Scientist: A binder must shed water to grip a protein, and this site mixes greasy side chains with charged and polar ones that are costly to bury. What should it offer in return? The target is a DUF3263 domain-containing protein from Galactobacter caseinivorans.

Target sequence: MGGGADVDEPVESEAKGPLKAGLSALDQAMLDLEARSSQRPGAKQETIRSTLHMTSAQFYQRLNALIDTEAALAYAPMLVRRLRASREGRLRVPGRPTSG

The starting design, an 85-residue helical minibinder and our initial reference: MSKKKKKLTKEEIEKLLDYLERRMAMLVSGYLPPKRATEFTEKIMKELRKMDPEKLLEIAEMDNKEFLKYVKKLKKKIEEREKSQ

The two are predicted to dock like this:
């Protein structure tokens, strides 16, 4: 029964070292902000400006390119899938009443 | 006598504008390089912020082909206005 099986093998699921190429700290902050922004009434533009130091138009142009990367999909799979679907016009318009 | 039409709150208008901006950024990115797409989006968003919320809802309900055609036409009007100034 020797100690041939190392239990020290990293599980890869946590503390996954440095992120994959193409996903900077700014990229992560952008994805995190987008994931939370539907919860914030009002000032998304101000949050983007104060936190990320860019305009909302710059934010969305970068976000659109970012969600096509594999690194972004790995980082936030549900968000990225939702944003890709929105690009194809499948999400409902915000504020539109449902079939009530 | 309350409002005949549901008046969108400030937060709802901002979410609607945010939705339109993101949608435009996606569609225009297939049409323009990134820097020009950003400039296009910023110009159009300036005009959209001046519009009544009801108009914004109408624009949001356009399909992608109609929406892209609309914003291209709007940009052309903005450029014509800038030339005459």
């Amino acid at each position: 029964m020797g100690g041939g099986a190392d239990v020290d093998e990293p599980v890869e699921s946590e503390a996954k070292g440095p992120l994959k190429a193409g996903l900077s700290a700014l990229d992560q902050a952008m994805l995190d902000l987008e994931a939370r922004s539907s919860q914030r009434p009002g000032a998304k533009q101000e949050t983007i400006r104060s936190t990320l130091h860019m305009t909302s138009a710059q934010f969305y142009q970068r976000l659109n390119a970012l969600i096509d990367t594999e690194a972004a999909l790995a980082y936030a799979p549900m968000l990225v899938r939702r944003l890709r679907a929105s690009r194809e016009g499948r999400l409902r318009v915000p504020g539109r009443p449902t079939s009530g | 006598m309350s409002k005949k039409k549901k008046k969108l709150t400030k937060e709802e208008i901002e979410k609607l504008l945010d939705y339109l901006e993101r949608r435009m950024a996606m569609l225009v990115s297939g049409y323009l390089p990134p820097k020009r797409a950003t400039e296009f989006t910023e110009k159009i968003m300036k005009e959209l912020r001046k519009m009544d919320p009801e108009k914004l809802l109408e624009i949001a309900e356009m399909d992608n082909k109609e929406f892209l055609k609309y914003v291209k036409k709007l940009k052309k009007k903005i450029e014509e206005r800038e030339k005459s100034q």

Colleague: Its first helix lies against target Tyr60 and Asn64, and its second against target Ala57. All structures and binding outcomes here are computed, not measured.

Scientist: The first trial is Leu16→Glu/Glu21→Pro. Leu16 grazes target Val93 and Pro94, while Glu21 packs against target Ser56 and Tyr60 and hydrogen-bonds to Ser56 and the Ala57 backbone. Does the pair strengthen the predicted hold?

Colleague: No, predicted binding gets much weaker, and no reliable complex emerges. Proline cannot make glutamate's hydrogen bonds and probably distorts the helix, though the new charge at 16 may also hurt.

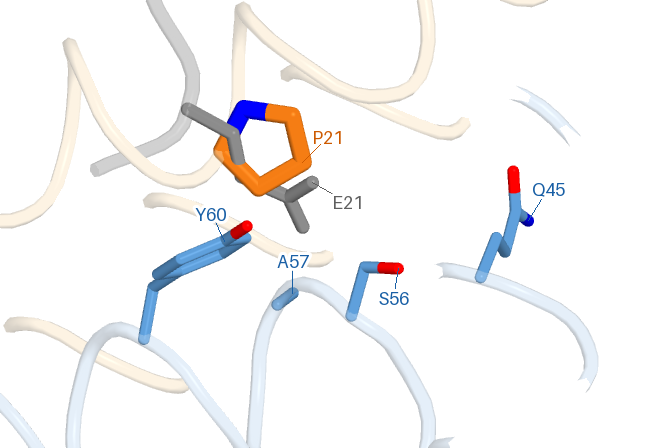
Glu21→Pro near target Ser56, Ala57 and Tyr60, with the old side chain gray, the new one orange and target residues blue. Each close-up shows one of several predicted models, with close polar atoms joined by dashes; the text counts only contacts that most of the models share.

Scientist: Asp18 packs against target Lys44 and Tyr60, salt-bridging the first and hydrogen-bonding the second. Binder Ala37 brushes target Gln61. True or false: Asp18→Phe/Ala37→Pro would outperform the reference.

Colleague: False, it is predicted to underperform badly, with no dependable pose. Phenylalanine may fit poorly beside the lysine, or proline may disrupt the second helix.

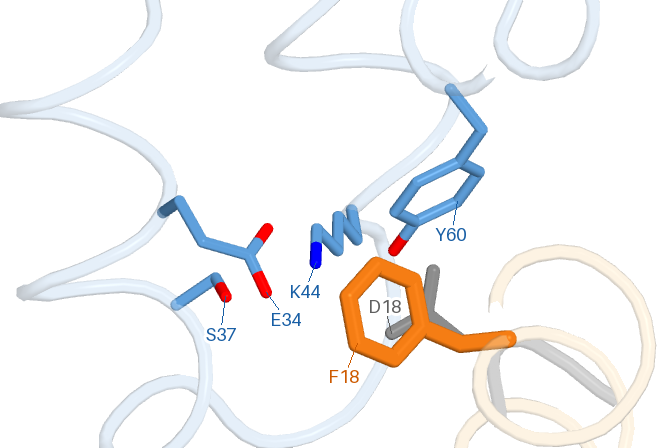
Asp18→Phe, laid onto the reference pose, near target Lys44 and Tyr60.

Scientist: Met26 rests against target Asn64 and Arg87. Where does Met26→Lys/Ala37→Ile land, with that lightly touching alanine also replaced?

Colleague: Far below the reference in the predictions, without a trustworthy arrangement. Lysine would bring positive charge next to target Arg87, and the branched isoleucine might crowd target Gln61.

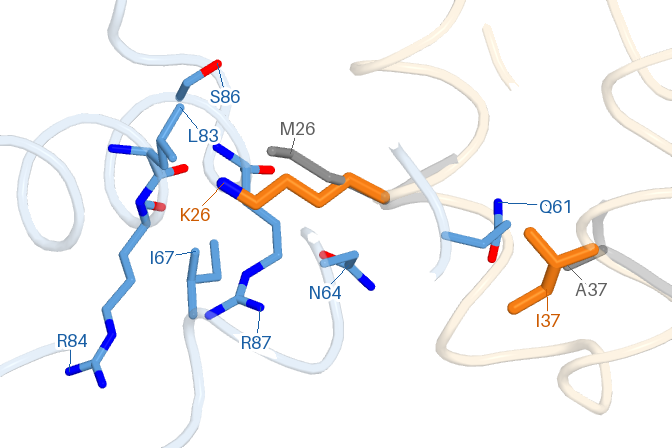
Met26→Lys/Ala37→Ile, laid onto the reference pose, near target Gln61, Asn64 and Arg87.

Scientist: Glu21 bonds to target Ser56 and Ala57, and binder Pro34 skims target Gln61. True or false: Glu21→Arg/Pro34→Val makes a weaker binder.

Colleague: True, it is predicted to be much weaker, and its placement is uncertain. A backbone NH like that of target Ala57 needs a hydrogen-bond acceptor, and arginine's side chain offers donors. That may explain it, though valine's share is unknown.

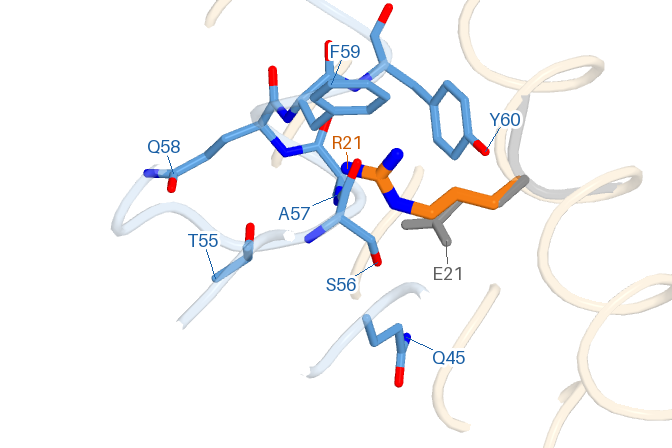
Glu21→Arg, laid onto the reference pose, near target Ser56, Ala57 and Tyr60.

Scientist: Lys15 hydrogen-bonds to the backbone of target Ser38. Arg22 salt-bridges target Glu34, hydrogen-bonds to target Ser86 and packs against target Tyr60 and Leu83. Does Lys15→Phe/Arg22→Phe reduce predicted affinity?

Colleague: No, predicted affinity rises sharply, and this becomes the reference. Phe15 lies against target Pro41 and Leu91. Phe22 nestles among target Tyr60, Leu63, Asn64, Ile67, Leu83 and Arg87, and its backbone hydrogen-bonds to that asparagine. Burying nonpolar surface seems to outweigh the lost polar bonds, including those of Asp18, but the two rings' contributions cannot be separated.

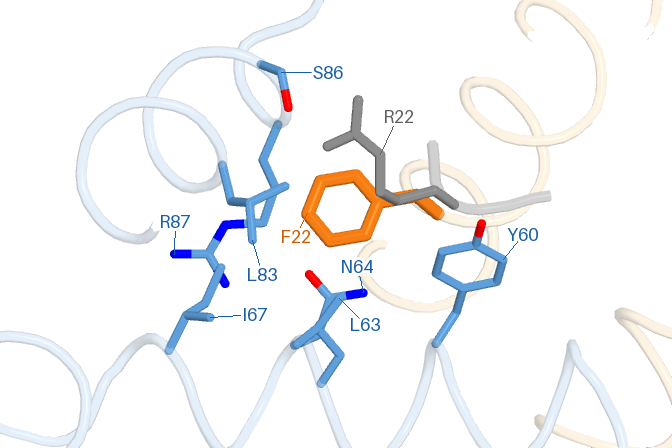
Arg22→Phe among target Tyr60, Leu63, Ile67 and Leu83.

Scientist: Glu21 keeps its bonds to target Ser56 and Ala57, and Arg23 lightly touches target Ser86, Arg87 and Gly89. Is Glu21→Asp/Arg23→Ile likely to be stickier?

Colleague: No, it is expected to be far less sticky, with no convincing docking. Aspartate keeps the charge but is one carbon shorter, so it may not reach those partners. Losing Arg23 could matter too.

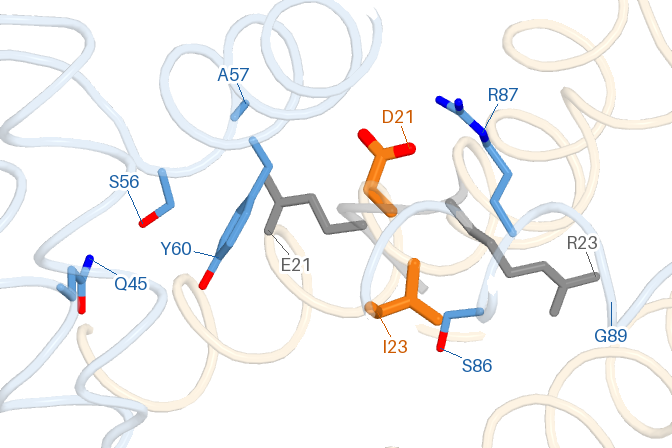
Glu21→Asp/Arg23→Ile near target Ser56, Ala57, Ser86 and Arg87.

Scientist: Glu14 hydrogen-bonds to the backbone of target Gly42, and Ser29 now just grazes target Gln61. Does Glu14→Gln/Ser29→Leu strengthen the modelled hold?

Colleague: No, modelled binding weakens greatly. Gln14 keeps the bond and adds packing against target Pro41, while Leu29 leans on target Gln61. However, binder Thr38 loses its packing with target Ala57 and Gln58, so the bulkier leucine may be nudging the second helix away.

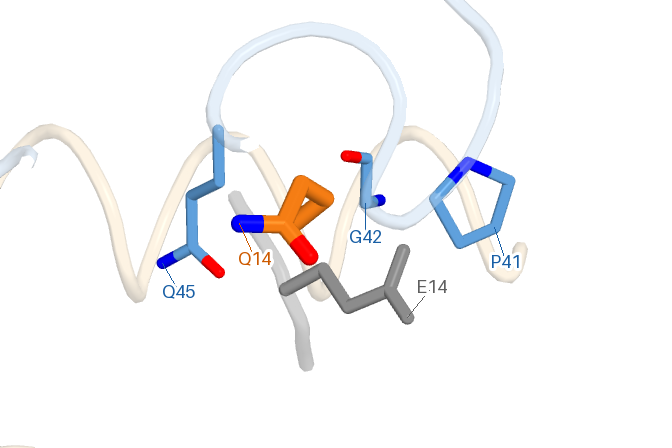
Glu14→Gln near target Pro41, Gly42 and Gln45.

Scientist: Take Glu21, bonded to target Ser56 and Ala57, and Pro34, at the edge of target Gln61. True or false: Glu21→Gln/Pro34→Glu would outperform the reference.

Colleague: False, it is predicted to fall far short. Gln21 still packs against target Ser56 and Tyr60 but makes neither hydrogen bond, and the new glutamate hardly engages target Gln61. Position 21 seems to need both glutamate's length and its carboxylate, although every such test includes a second replacement.

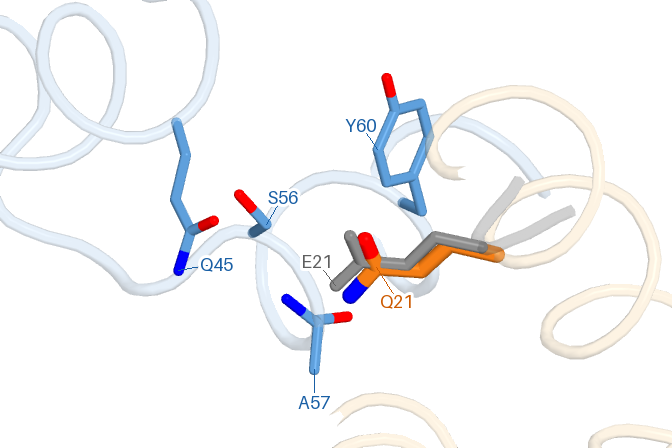
Glu21→Gln near target Ser56, Ala57 and Tyr60.

Scientist: Phe22 occupies the pocket around target Leu63 and Ile67, while binder Ala60 now has no lasting contact. Where does Phe22→Trp/Ala60→Val land?

Colleague: Far below the reference, by prediction. Val60 reaches target Val93. Trp22 keeps most of the pocket contacts and hydrogen-bonds to target Ser86, but loses the packing against target Arg87 and the backbone bond to target Asn64. Binder Met26 also leaves that asparagine, suggesting that the larger ring shifts the helix.

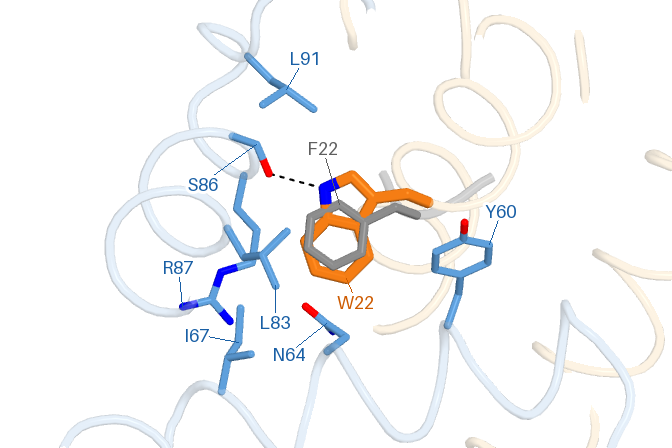
Phe22→Trp among target Tyr60, Asn64, Ile67 and Ser86.

Scientist: Glu11 brushes target Pro41, and Glu14 bonds to the backbone of target Gly42. True or false: Glu11→Ala/Glu14→Lys makes a weaker binder.

Colleague: True, it is predicted to be weaker, though by less than the earlier losses. Ala11 still brushes the proline, and Lys14 touches the glycine without the hydrogen bond. Removing two acids near target Lys44 may also be electrostatically unfavorable.

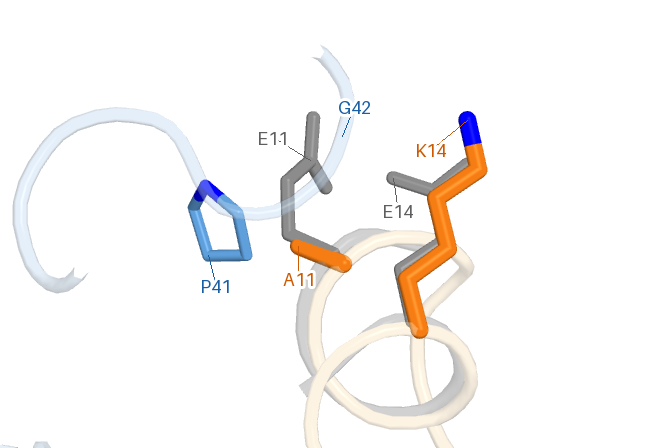
Glu11→Ala/Glu14→Lys near target Pro41 and Gly42.

Scientist: Tyr19 packs against target Ser86 and Leu91, and Arg49 skims target Gln45 and Ser56. Does Tyr19→Glu/Arg49→Phe reduce predicted affinity?

Colleague: No, predicted affinity seems steady, and the reference stays. Glu19 still touches target Leu91, and Phe49 rests on target Gln45. Binder Leu20 also reaches that leucine, and Arg23 bonds to the backbones of target Ser86 and Gly89, perhaps compensating for the missing tyrosine.

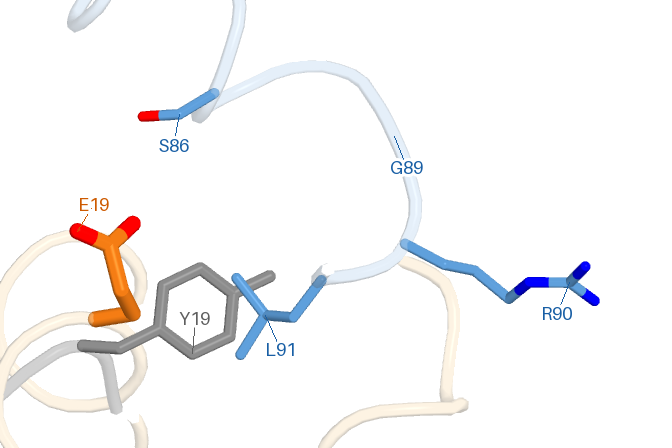
Tyr19→Glu near target Ser86, Gly89 and Leu91.

Scientist: Asp18 now only grazes target Pro41, Lys44 and Tyr60, while Phe22 sits in its pocket. Is Asp18→Leu/Phe22→Trp likely to be stickier?

Colleague: No, it is expected to be much less sticky, and no reliable pose appears. Both variants containing Trp22 fare poorly, which fits a size limit, but leucine beside target Lys44 could add its own penalty.

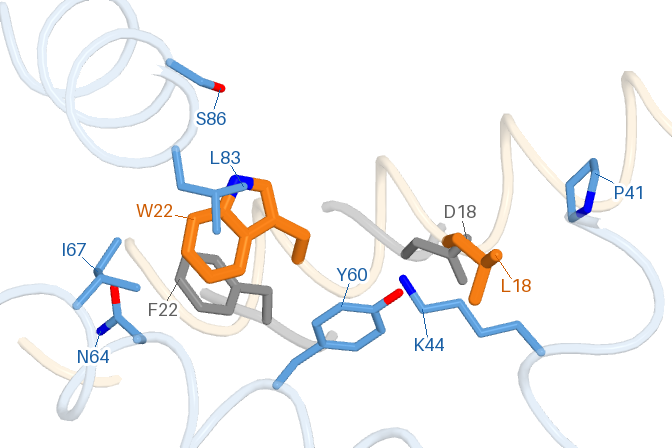
Asp18→Leu/Phe22→Trp near target Lys44, Tyr60, Ile67 and Leu83.

Scientist: Asp18 has those same light contacts, and binder Glu61 no longer has a steady partner. Does Asp18→Phe/Glu61→Leu strengthen the predicted hold?

Colleague: No, predicted binding drops steeply, with no settled complex. The sparse original contacts don't explain so large a loss. Still, every variant with a greasy residue at 18 does badly, hinting that a small acid suits the neighborhood of target Lys44.

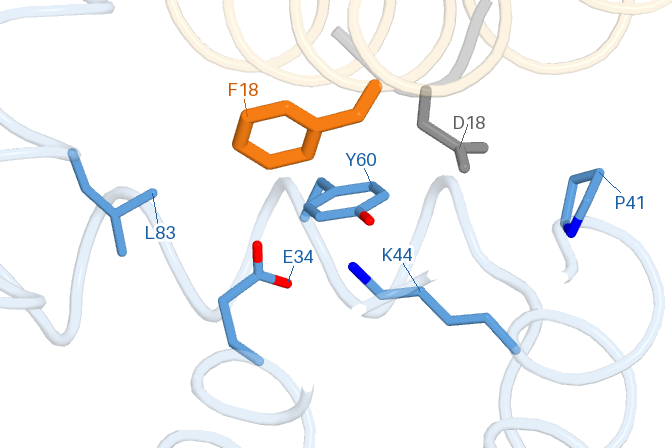
Asp18→Phe near target Pro41, Lys44 and Tyr60.

Scientist: Met26 packs against target Asn64 and Arg87, and Asp63 sits in a binder loop without lasting target contact. True or false: Met26→Trp/Asp63→Glu would outperform the reference.

Colleague: True, it is predicted to outperform it, and it becomes the reference. Trp26 keeps both partners and adds target Glu88, while Tyr19 gains a hydrogen bond to the backbone of target Ser86. Glu63 also lacks steady contact, so the broad ring lying against arginine is the likelier cause, though it is not tested alone.

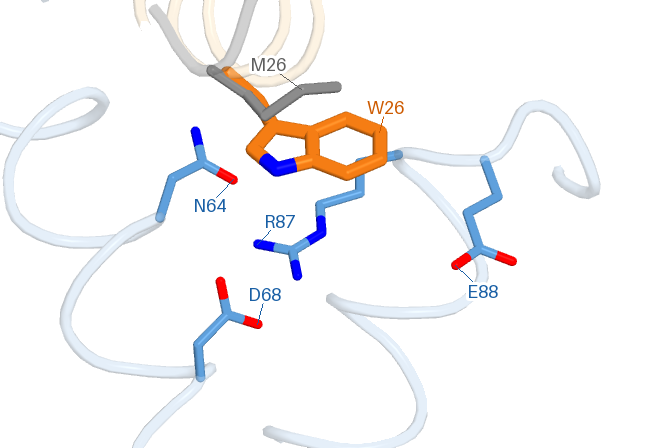
Met26→Trp near target Asn64, Arg87 and Glu88.

Scientist: Near the binder's N-terminus, Ser2 has no steady contact and Lys6 brushes target Arg96. Where does Ser2→Pro/Lys6→Glu land?

Colleague: On par in the predictions, so the reference stands. Neither new residue holds the target, and Glu14 loses its packing against target Gly42 at little apparent cost. This tail probably contributes little.

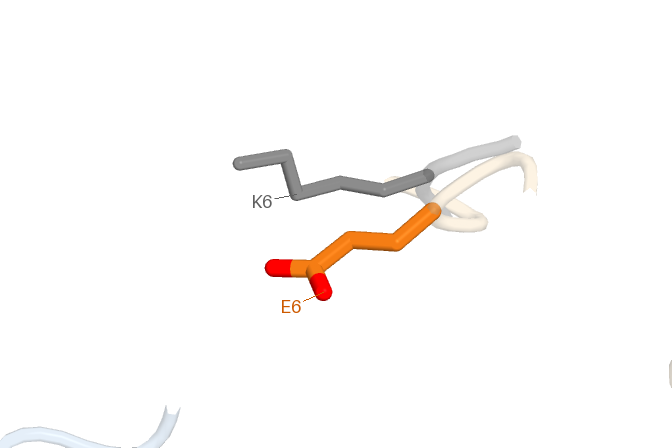
Lys6→Glu, with no target residue close enough to draw.

Scientist: Phe22 fills its pocket, and Trp26 covers target Asn64, Arg87 and Glu88. True or false: Phe22→Gln/Trp26→Asn makes a weaker binder.

Colleague: True, it is predicted to be far weaker. Gln22 retains only target Tyr60, and Asn26 only target Arg87. Binder Asp18 regains its hydrogen bond to that tyrosine, but the smaller amides apparently cannot replace the surface the rings bury.

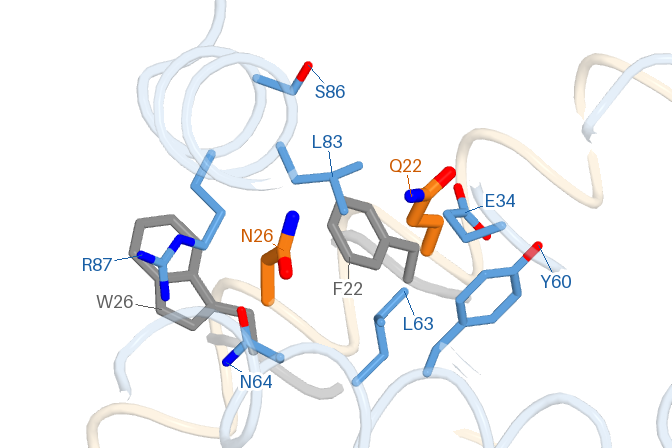
Phe22→Gln/Trp26→Asn near target Tyr60, Leu63, Asn64 and Arg87.

Scientist: Which design is best overall?

Colleague: The one carrying Lys15→Phe/Arg22→Phe/Met26→Trp/Asp63→Glu. It is predicted to bind far better than the start, with a confidently modelled interface.

Its sequence: MSKKKKKLTKEEIEFLLDYLEFRMAWLVSGYLPPKRATEFTEKIMKELRKMDPEKLLEIAEMENKEFLKYVKKLKKKIEEREKSQ

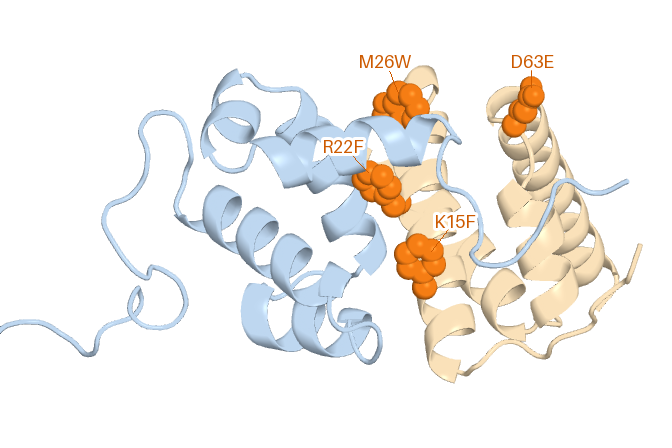
The final complex, with the target pale blue, the binder pale orange and side chains that differ from the start as orange spheres.

Scientist: So what does this target want from a binder?

Colleague: The predictions favor an aromatic core with polar anchors, mostly on the first helix. They favor phenylalanine at binder position 22, in the pocket of target Tyr60, Leu63, Ile67 and Leu83, and tryptophan at 26, against target Arg87 and Glu88. Phe15 arrives with Phe22 but is not among the final design's main contacts, so its role is less certain.

For anchors, they favor Glu21 bonding to target Ser56 and Ala57, and Glu14 to target Gly42. On the second helix, Thr38, Thr41 and Glu42 cover target Ala57. Positions 19 and 49 and the N-terminal tail appear more tolerant.

They disfavor every tested substitute for Glu21, greasy residues at 18, tryptophan or glutamine at 22, lysine or asparagine at 26, and possibly extra bulk at 29 or proline within a helix. Since all replacements come in pairs, each preference remains an inference.